Engineer: A lone tryptophan sits in a helix of our target, a ShKT domain-containing protein from unclassified Deltaproteobacteria, possibly shown as just one domain.

The target sequence is: MLLGGSQKSAEQVVVSERSKIHGIAQSLGLSDGTAAMVSGATRHSCLETCQLKDDLCRSSDTICDIAKQHHDAEFSDTCLWASTLCTEAKDSCRRCEP

The starting nanobody is: QVQLQESGGGLVQAGGSLRLSCAASGRGYLIARMGWYRQAPGKERELVATITVDGDTNYADSVRGRFTIARDNAKNTVYLQMNSLNPEDTAVYYCNAKAYRGINPDPEDYWGQGTQVTVSS

Structure prediction before any mutation:
């Protein structure tokens, strides 16, 4: 499938991957814009935390590849957001290993 | 509500060096990209250098090879090492941070008050 073949097709993929990232980040309890503890975060084993990090970062890579192909400002902003959350998820996985 | 605290500006002789620092703080914010812009009298504000949380850097051509941007993610602090300064580097330098309110994908830009760098010939 040529993900960069049309603007509409690329937008649909970016929206889908953004939704995946949002759900994973929420489940991991990554920053939600509040000072309080994130409610609704799910407890995970270290293995699960690091697997979720892998899934989130793969979705981030997909968005960023599309952003490079299309030179679109909104895609580029979504890529920055997604890659920032990927870095947060990597930290969570790393901290899971005392 | 990201706050930026700048330091390190001043007067320096041509050929000299200066190091700028900028610390970002903001509870509940992800500081995705930090950097420096500058504005000389009578000119538009221009990009100097940026660095992402992943360490990806971008430099203006006019400073490449002379300036180095670095970031300490634990402190959310960015540094600009400026070497081989010349009078054309004289400007007000502004710290910038692009941030997200947690998992909200809408970006927000924050600016410092600026610090003067003056390079005498």
């Amino acid at each position: 499938m040529l993900l960069g073949g049309s603007q509409k097709s690329a937008e649909q993929v970016v929206v889908s991957e953004r939704s995946k990232i949002h759900g994973i980040a929420q489940s991991l309890g990554l920053s939600d814009g509040t000072a309080a503890m994130v409610s609704g975060a799910t407890r995970h084993s270290c293995l699960e935390t690091c697997q979720l990090k892998d899934d989130l970062c793969r979705s981030s890579d997909t968005i960023c590849d599309i952003a490079k192909q299309h030179h679109d400002a909104e895609f580029s902003d979504t890529c920055l957001w997604a890659s920032t959350l990927c870095t947060e998820a990597k930290d969570s996985c790393r901290r899971c290993e005392p | 509500q990201v706050q930026l605290q700048e330091s390190g500006g001043g007067l320096v002789q041509a050929g000299g060096s200066l190091r700028l620092s900028c610390a970002a703080s903001g509870r509940g914010y992800l500081i995705a990209r930090m950097g420096w812009y500058r504005q000389a009298p009578g000119k538009e504000r221009e990009l100097v250098a940026t660095i992402t949380v992943d360490g990806d850097t971008n430099y203006a051509d006019s400073v490449r090879g002379r300036f180095t941007i670095a970031r300490d993610n634990a402190k959310n602090t960015v540094y600009l090492q400026m070497n081989s300064l010349n009078p054309e580097d004289t400007a007000v330098y502004y710290c910038n941070a692009k941030a997200y309110r947690g998992i909200n994908p809408d970006p927000e830009d924050y600016w410092g008050q600026g610090t003067q760098v003056t390079v005498s010939s």

How do they meet?

Analyst: That tryptophan is W81, numbering sequentially along each chain rather than by an antibody scheme. The binder's CDR3 surrounds it with Y100, I103 and P105, while CDR1 and CDR2 lie along the same helix, around target L80 and T84. All structures and verdicts on binding here are computed, and none is measured. Each step compares one swap with the template, the best design so far.

Engineer: What does Y29F in CDR1 do?

Analyst: It is predicted to impair binding severely. Binder Y29 has no consistent contact with the target, yet removing its hydroxyl leaves the complex without a reliable pose. The contacts don't explain this.

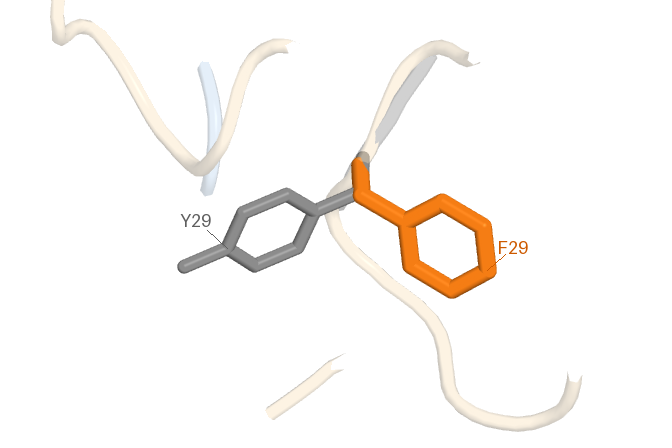
Y29F laid onto the earlier pose, with the old side chain gray, the new one orange and no target residue (blue in these close-ups) near enough to draw. Dashes in these pictures mark polar contacts in a single prediction; the text counts only contacts that most of the models share.

Engineer: And I103Q in CDR3?

Analyst: That variant is less likely to bind, by the model. Binder I103 rests against target H22 and makes a backbone hydrogen bond to W81. With glutamine the placement becomes uncertain, which suggests that a polar amide suits this spot less than a hydrocarbon does.

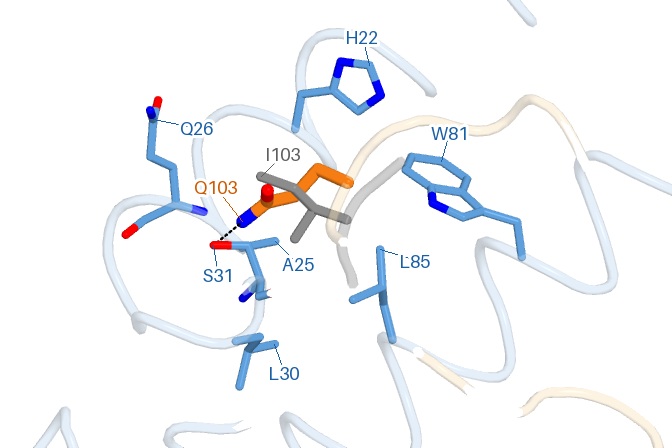
I103Q among target H22, A25, Q26, W81 and L85.

Engineer: How does K98Y, also in CDR3, fare?

Analyst: The predicted effect is strongly negative. Binder K98 forms a salt bridge with target D77 and leans on L80. Tyrosine cannot supply that charge, a plausible reason why no convincing complex emerges.

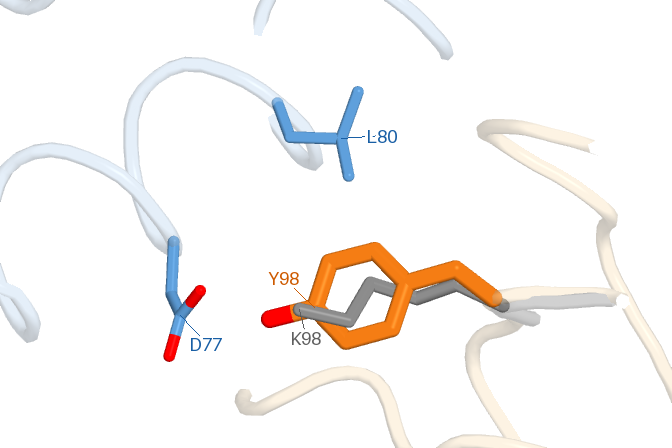
K98Y laid onto the earlier pose, beside target D77 and L80.

Engineer: What about R101N in the same loop?

Analyst: It is far less likely to bind, by the model, and its position on the target is unresolved. Binder R101 only grazes target D32, but opposite charges attract without close packing. A short, neutral asparagine may forfeit that pull.

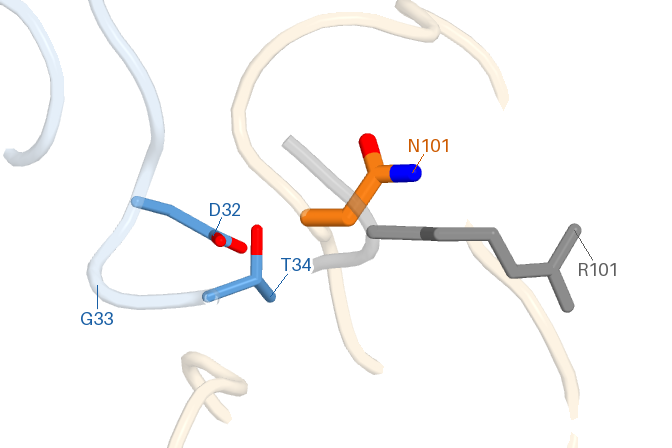
R101N near target D32, G33 and T34.

Engineer: What happens with I103L?

Analyst: This swap is predicted to improve binding, and it becomes the template. Leucine keeps the H22 contact and the backbone bond to W81, and also reaches target A25, Q26, S31 and L85. Elsewhere, binder L30 loses touch with target T84. Branching farther from the backbone seems to let leucine fill this patch better in the current pose.

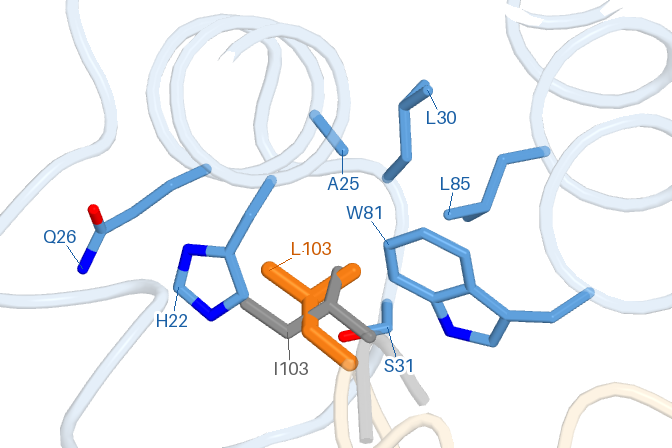
I103L with target H22, A25, Q26, S31, W81 and L85.

Engineer: And E108Y, farther along CDR3?

Analyst: The predicted effect is negative. Neither glutamate nor tyrosine holds a contact with the target, so the interface offers no direct explanation.

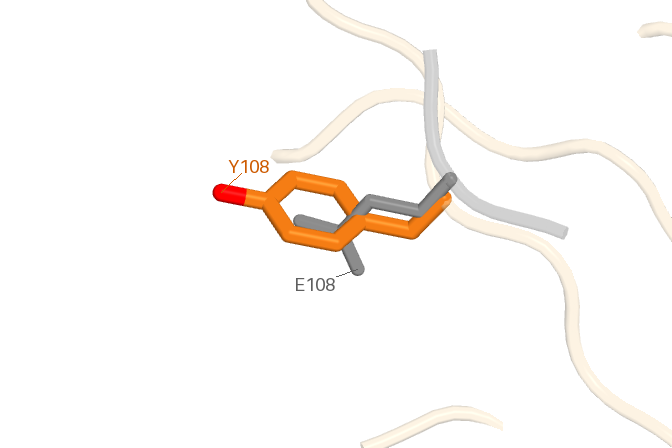
E108Y, with no target residue close enough to draw.

Engineer: What comes of P105G?

Analyst: Binding is predicted to be badly impaired. Binder P105 lies against target W81, and with glycine the model cannot settle on a pose. Proline offers a nonpolar ring and restrains the backbone, so glycine probably costs both packing and loop shape.

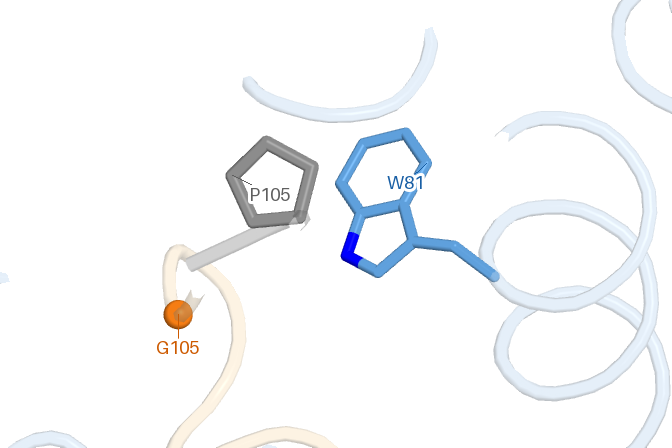
P105G laid onto the earlier pose, next to target W81.

Engineer: How about L103K?

Analyst: By the model, it is much less likely to bind. Lysine still touches target H22, A25 and Q26, but loses S31 and L85, and the backbone bond moves from W81 to H22. Binder L30 regains target T84. As with glutamine, a polar tip appears poorly suited to this partly nonpolar patch.

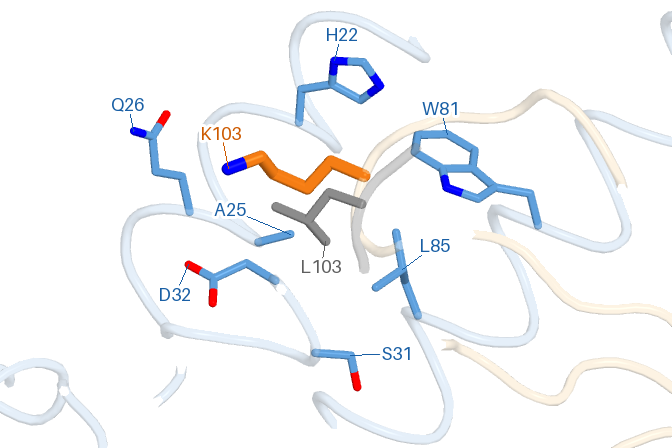
L103K among target H22, A25, Q26, S31, W81 and L85.

Engineer: What does Y100W do in CDR3?

Analyst: Its predicted effect is sharply negative. Binder Y100 hydrogen-bonds to the backbone of target D77 while nestling against L80 and W81. Tryptophan yields no trustworthy arrangement. It is aromatic too, but bulkier and without the hydroxyl, so it may be unable to do both jobs.

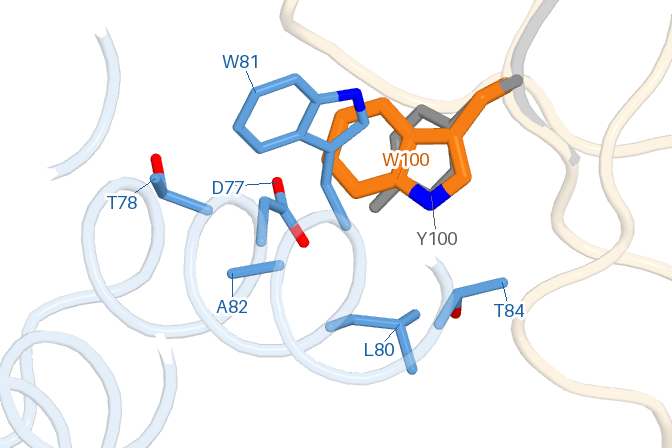
Y100W laid onto the earlier pose, near target D77, L80, W81 and T84.

Engineer: And N104S?

Analyst: The predicted effect is about neutral, so the template keeps asparagine. Binder N104 brushes target W81, whereas the serine variant makes a backbone hydrogen bond to it. Such a bond needs no particular side chain, which may be why either small polar residue serves.

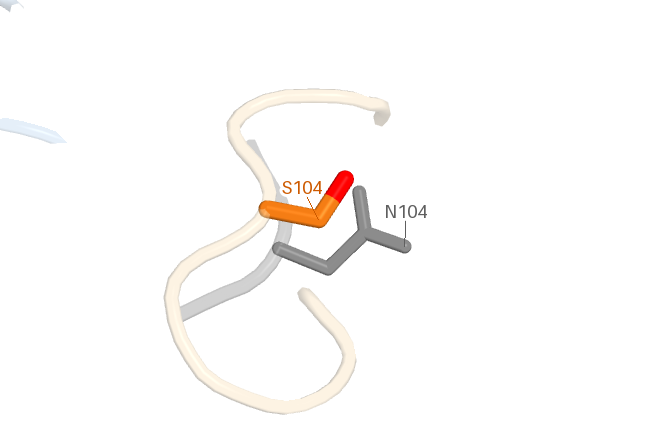
N104S, shown without target residues because none is close enough.

Engineer: Where does Y100K land?

Analyst: It is predicted to impair binding heavily, with no dependable pose. Lysine might seem a natural partner for target D77, but the tyrosine's bond goes to that residue's backbone. A flexible chain is also probably a poor substitute for a flat ring against L80 and W81.

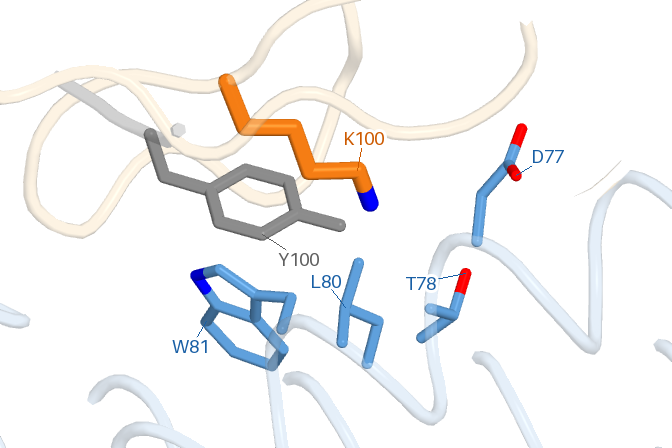
Y100K beside target D77, T78, L80 and W81.

Engineer: What about G28H in CDR1?

Analyst: That makes the nanobody far less likely to bind, by the model. Binder G28 just skims target D32, and histidine leaves the docking in doubt. There may be little room for a ring, or the loop may need a backbone shape that glycine adopts easily.

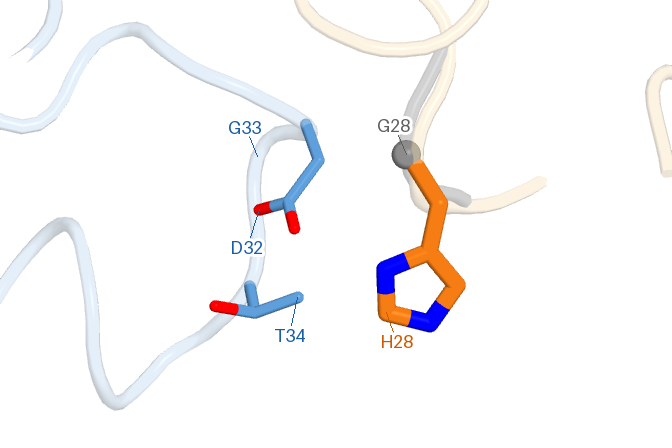
G28H near target D32, G33 and T34.

Engineer: And K98F?

Analyst: A large negative effect is predicted, and the pose is unreliable. Phenylalanine could in principle cover target L80, but it cannot pair with D77 as lysine does. Both aromatics fare alike here, pointing to lost charge, added bulk or both.

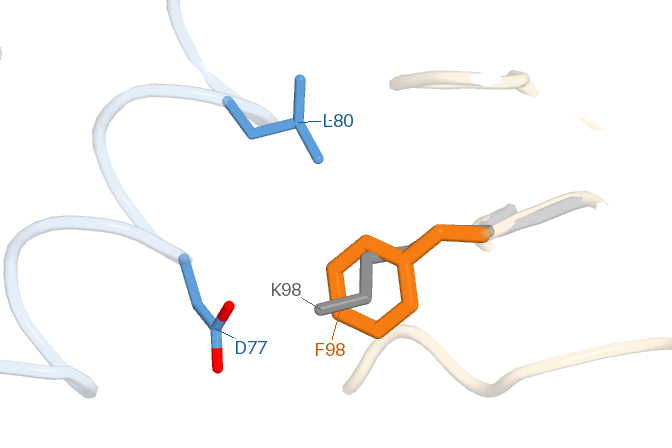
K98F laid onto the earlier pose, with target D77 and L80.

Engineer: How does Y100D turn out?

Analyst: It is predicted to impair binding greatly, and no clear binding mode remains. Aspartate removes the ring from target L80 and W81 and would bring a negative charge near D77. Taken with tryptophan and lysine, this suggests the site needs tyrosine's particular shape and hydroxyl.

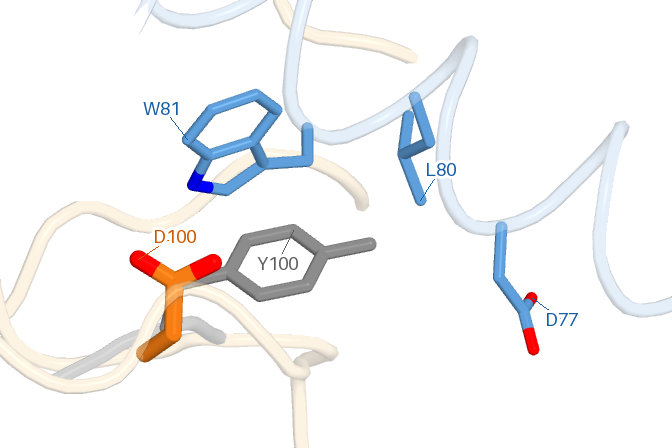
Y100D near target D77, L80 and W81.

Engineer: What does D54E do in CDR2?

Analyst: Predicted binding is essentially unchanged, and the template stays. Binder D54 is by now only in fleeting contact with target S83 and T87. The longer glutamate settles against S83 with the same charge, apparently adding little.

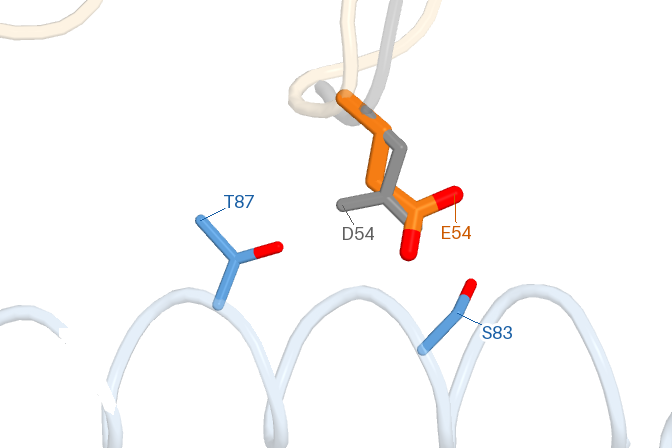
D54E beside target S83 and T87.

Engineer: And the binder's L30H, in CDR1?

Analyst: It is more likely to bind, by the model, and takes over as the template. The leucine lies against target L85 and E88, whereas histidine sits on T84, and the nanobody shifts. Binder A32 leaves target L80 and T84 for D77. Binder R33 leaves L80, meets A73 and gains a backbone hydrogen bond to D77. The benefit may come from this new seating along the helix more than from histidine's own contact.

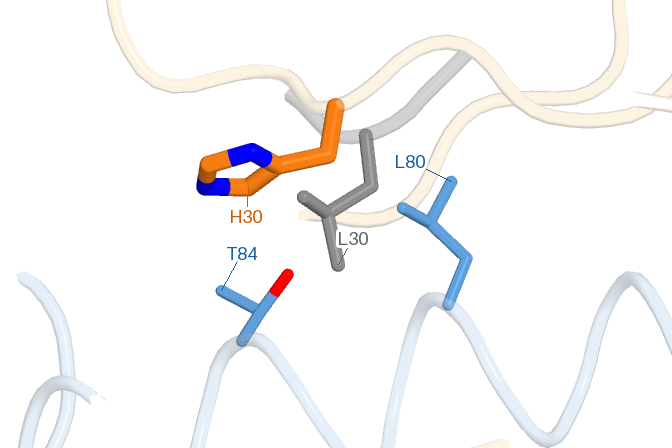
L30H near target L80 and T84, with the old binder laid onto the new pose.

Engineer: What is the verdict on P105W?

Analyst: The predicted effect is negative. In the shifted pose, binder P105 touches target R18, H22 and W81, and tryptophan gives up H22. Binder Y100 gains a bond to the W81 backbone and L103 reaches target L85, but Y100 no longer presses against D77. The binder also loses its D106 salt bridge with target R18 and its D56 hydrogen bond to H71. Alongside glycine, this suggests that proline's compact, rigid ring is what fits.

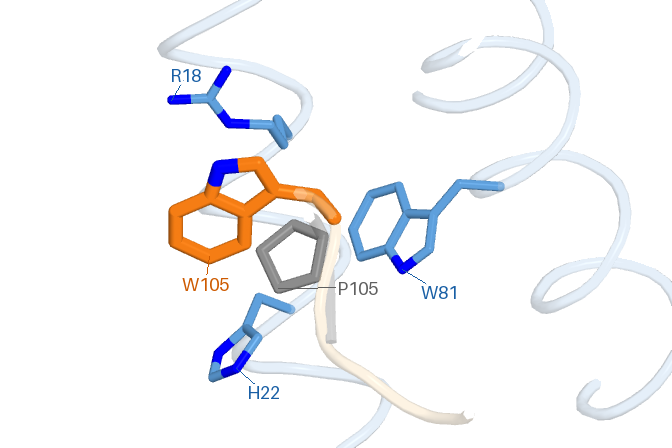
P105W with target R18, H22 and W81.

Engineer: What about L103I, which restores the starting residue?

Analyst: It is predicted to improve binding, and the template adopts it. Leucine now touches target A25, Q26 and L30. Isoleucine keeps those and the backbone bond to W81, and adds H22 and V38. Binder V53 also meets target L80, and P105 gains a backbone bond to R18. Leucine is preferred before L30H and isoleucine after it, so the better shape seems to depend on how the nanobody sits.

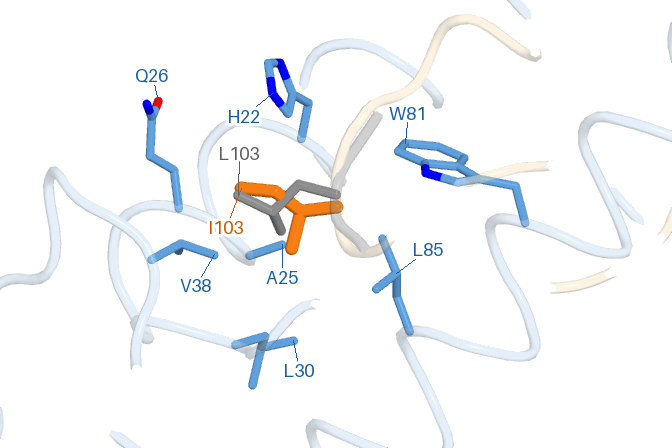
L103I among target H22, A25, Q26, L30, V38 and W81.

Engineer: And D56P in CDR2?

Analyst: By the model, that variant is much less likely to bind. Binder D56 has only a marginal contact with target H71, and proline has none that lasts. The backbone bond between binder R33 and target D77 also disappears, so proline may distort CDR2 and disturb neighbouring CDR1.

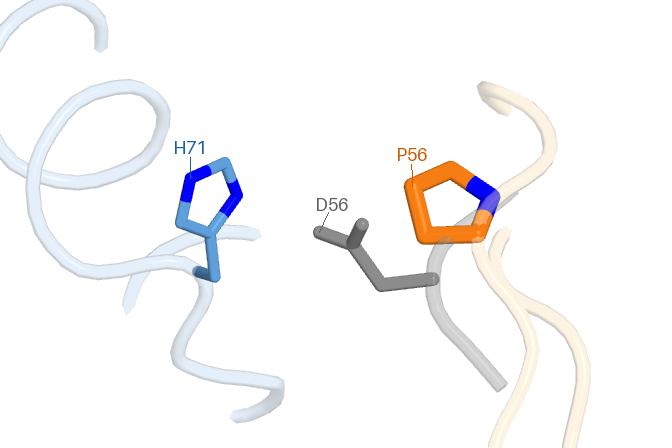
D56P near target H71.

Engineer: Which design comes out best overall?

Analyst: The template from the L103I step. Position 103 has come full circle, so it differs from the start by L30H alone. It is far more likely to bind than the start, by the model, and its interface is predicted with confidence.

Its sequence is: QVQLQESGGGLVQAGGSLRLSCAASGRGYHIARMGWYRQAPGKERELVATITVDGDTNYADSVRGRFTIARDNAKNTVYLQMNSLNPEDTAVYYCNAKAYRGINPDPEDYWGQGTQVTVSS

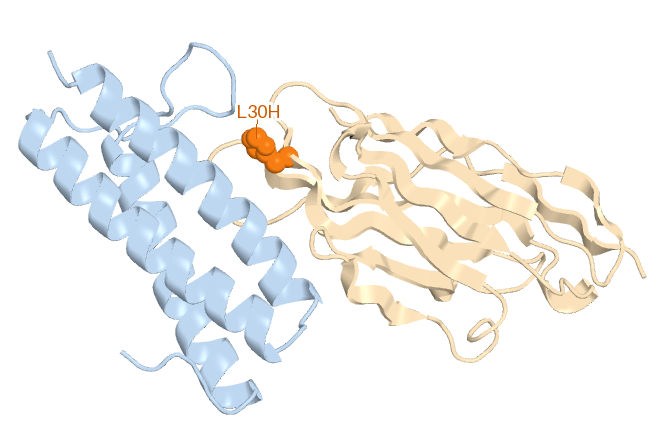
The final complex, with the target pale blue, the binder pale orange and the side chain that differs from the start as orange spheres.

Engineer: So what does this target want from a binder?

Analyst: The predictions favor a CDR3 fitted closely around target W81. That means tyrosine at binder position 100, bonded to the D77 backbone, and proline at 105, against R18, H22 and W81. Position 103 calls for a branched hydrocarbon, with isoleucine preferred in the final pose. Charge pairs flank this core, joining binder R33, R101 and D106 to target D77, D32 and R18 respectively.

Along the helix, the predictions favor histidine at binder position 30, on target T84, with binder A32 and V53 against L80 and T52 and D54 at S76. Serine at 104 and glutamate at 54 are tolerated in the earlier pose, the only one where they are tried.

They argue against polar side chains at 103, aromatics in place of K98, proline at 56, and the replacements tried for Y100, R101 and P105. Binder G28, Y29 and E108 are also best kept, since even residues with little or no contact can matter to predicted binding.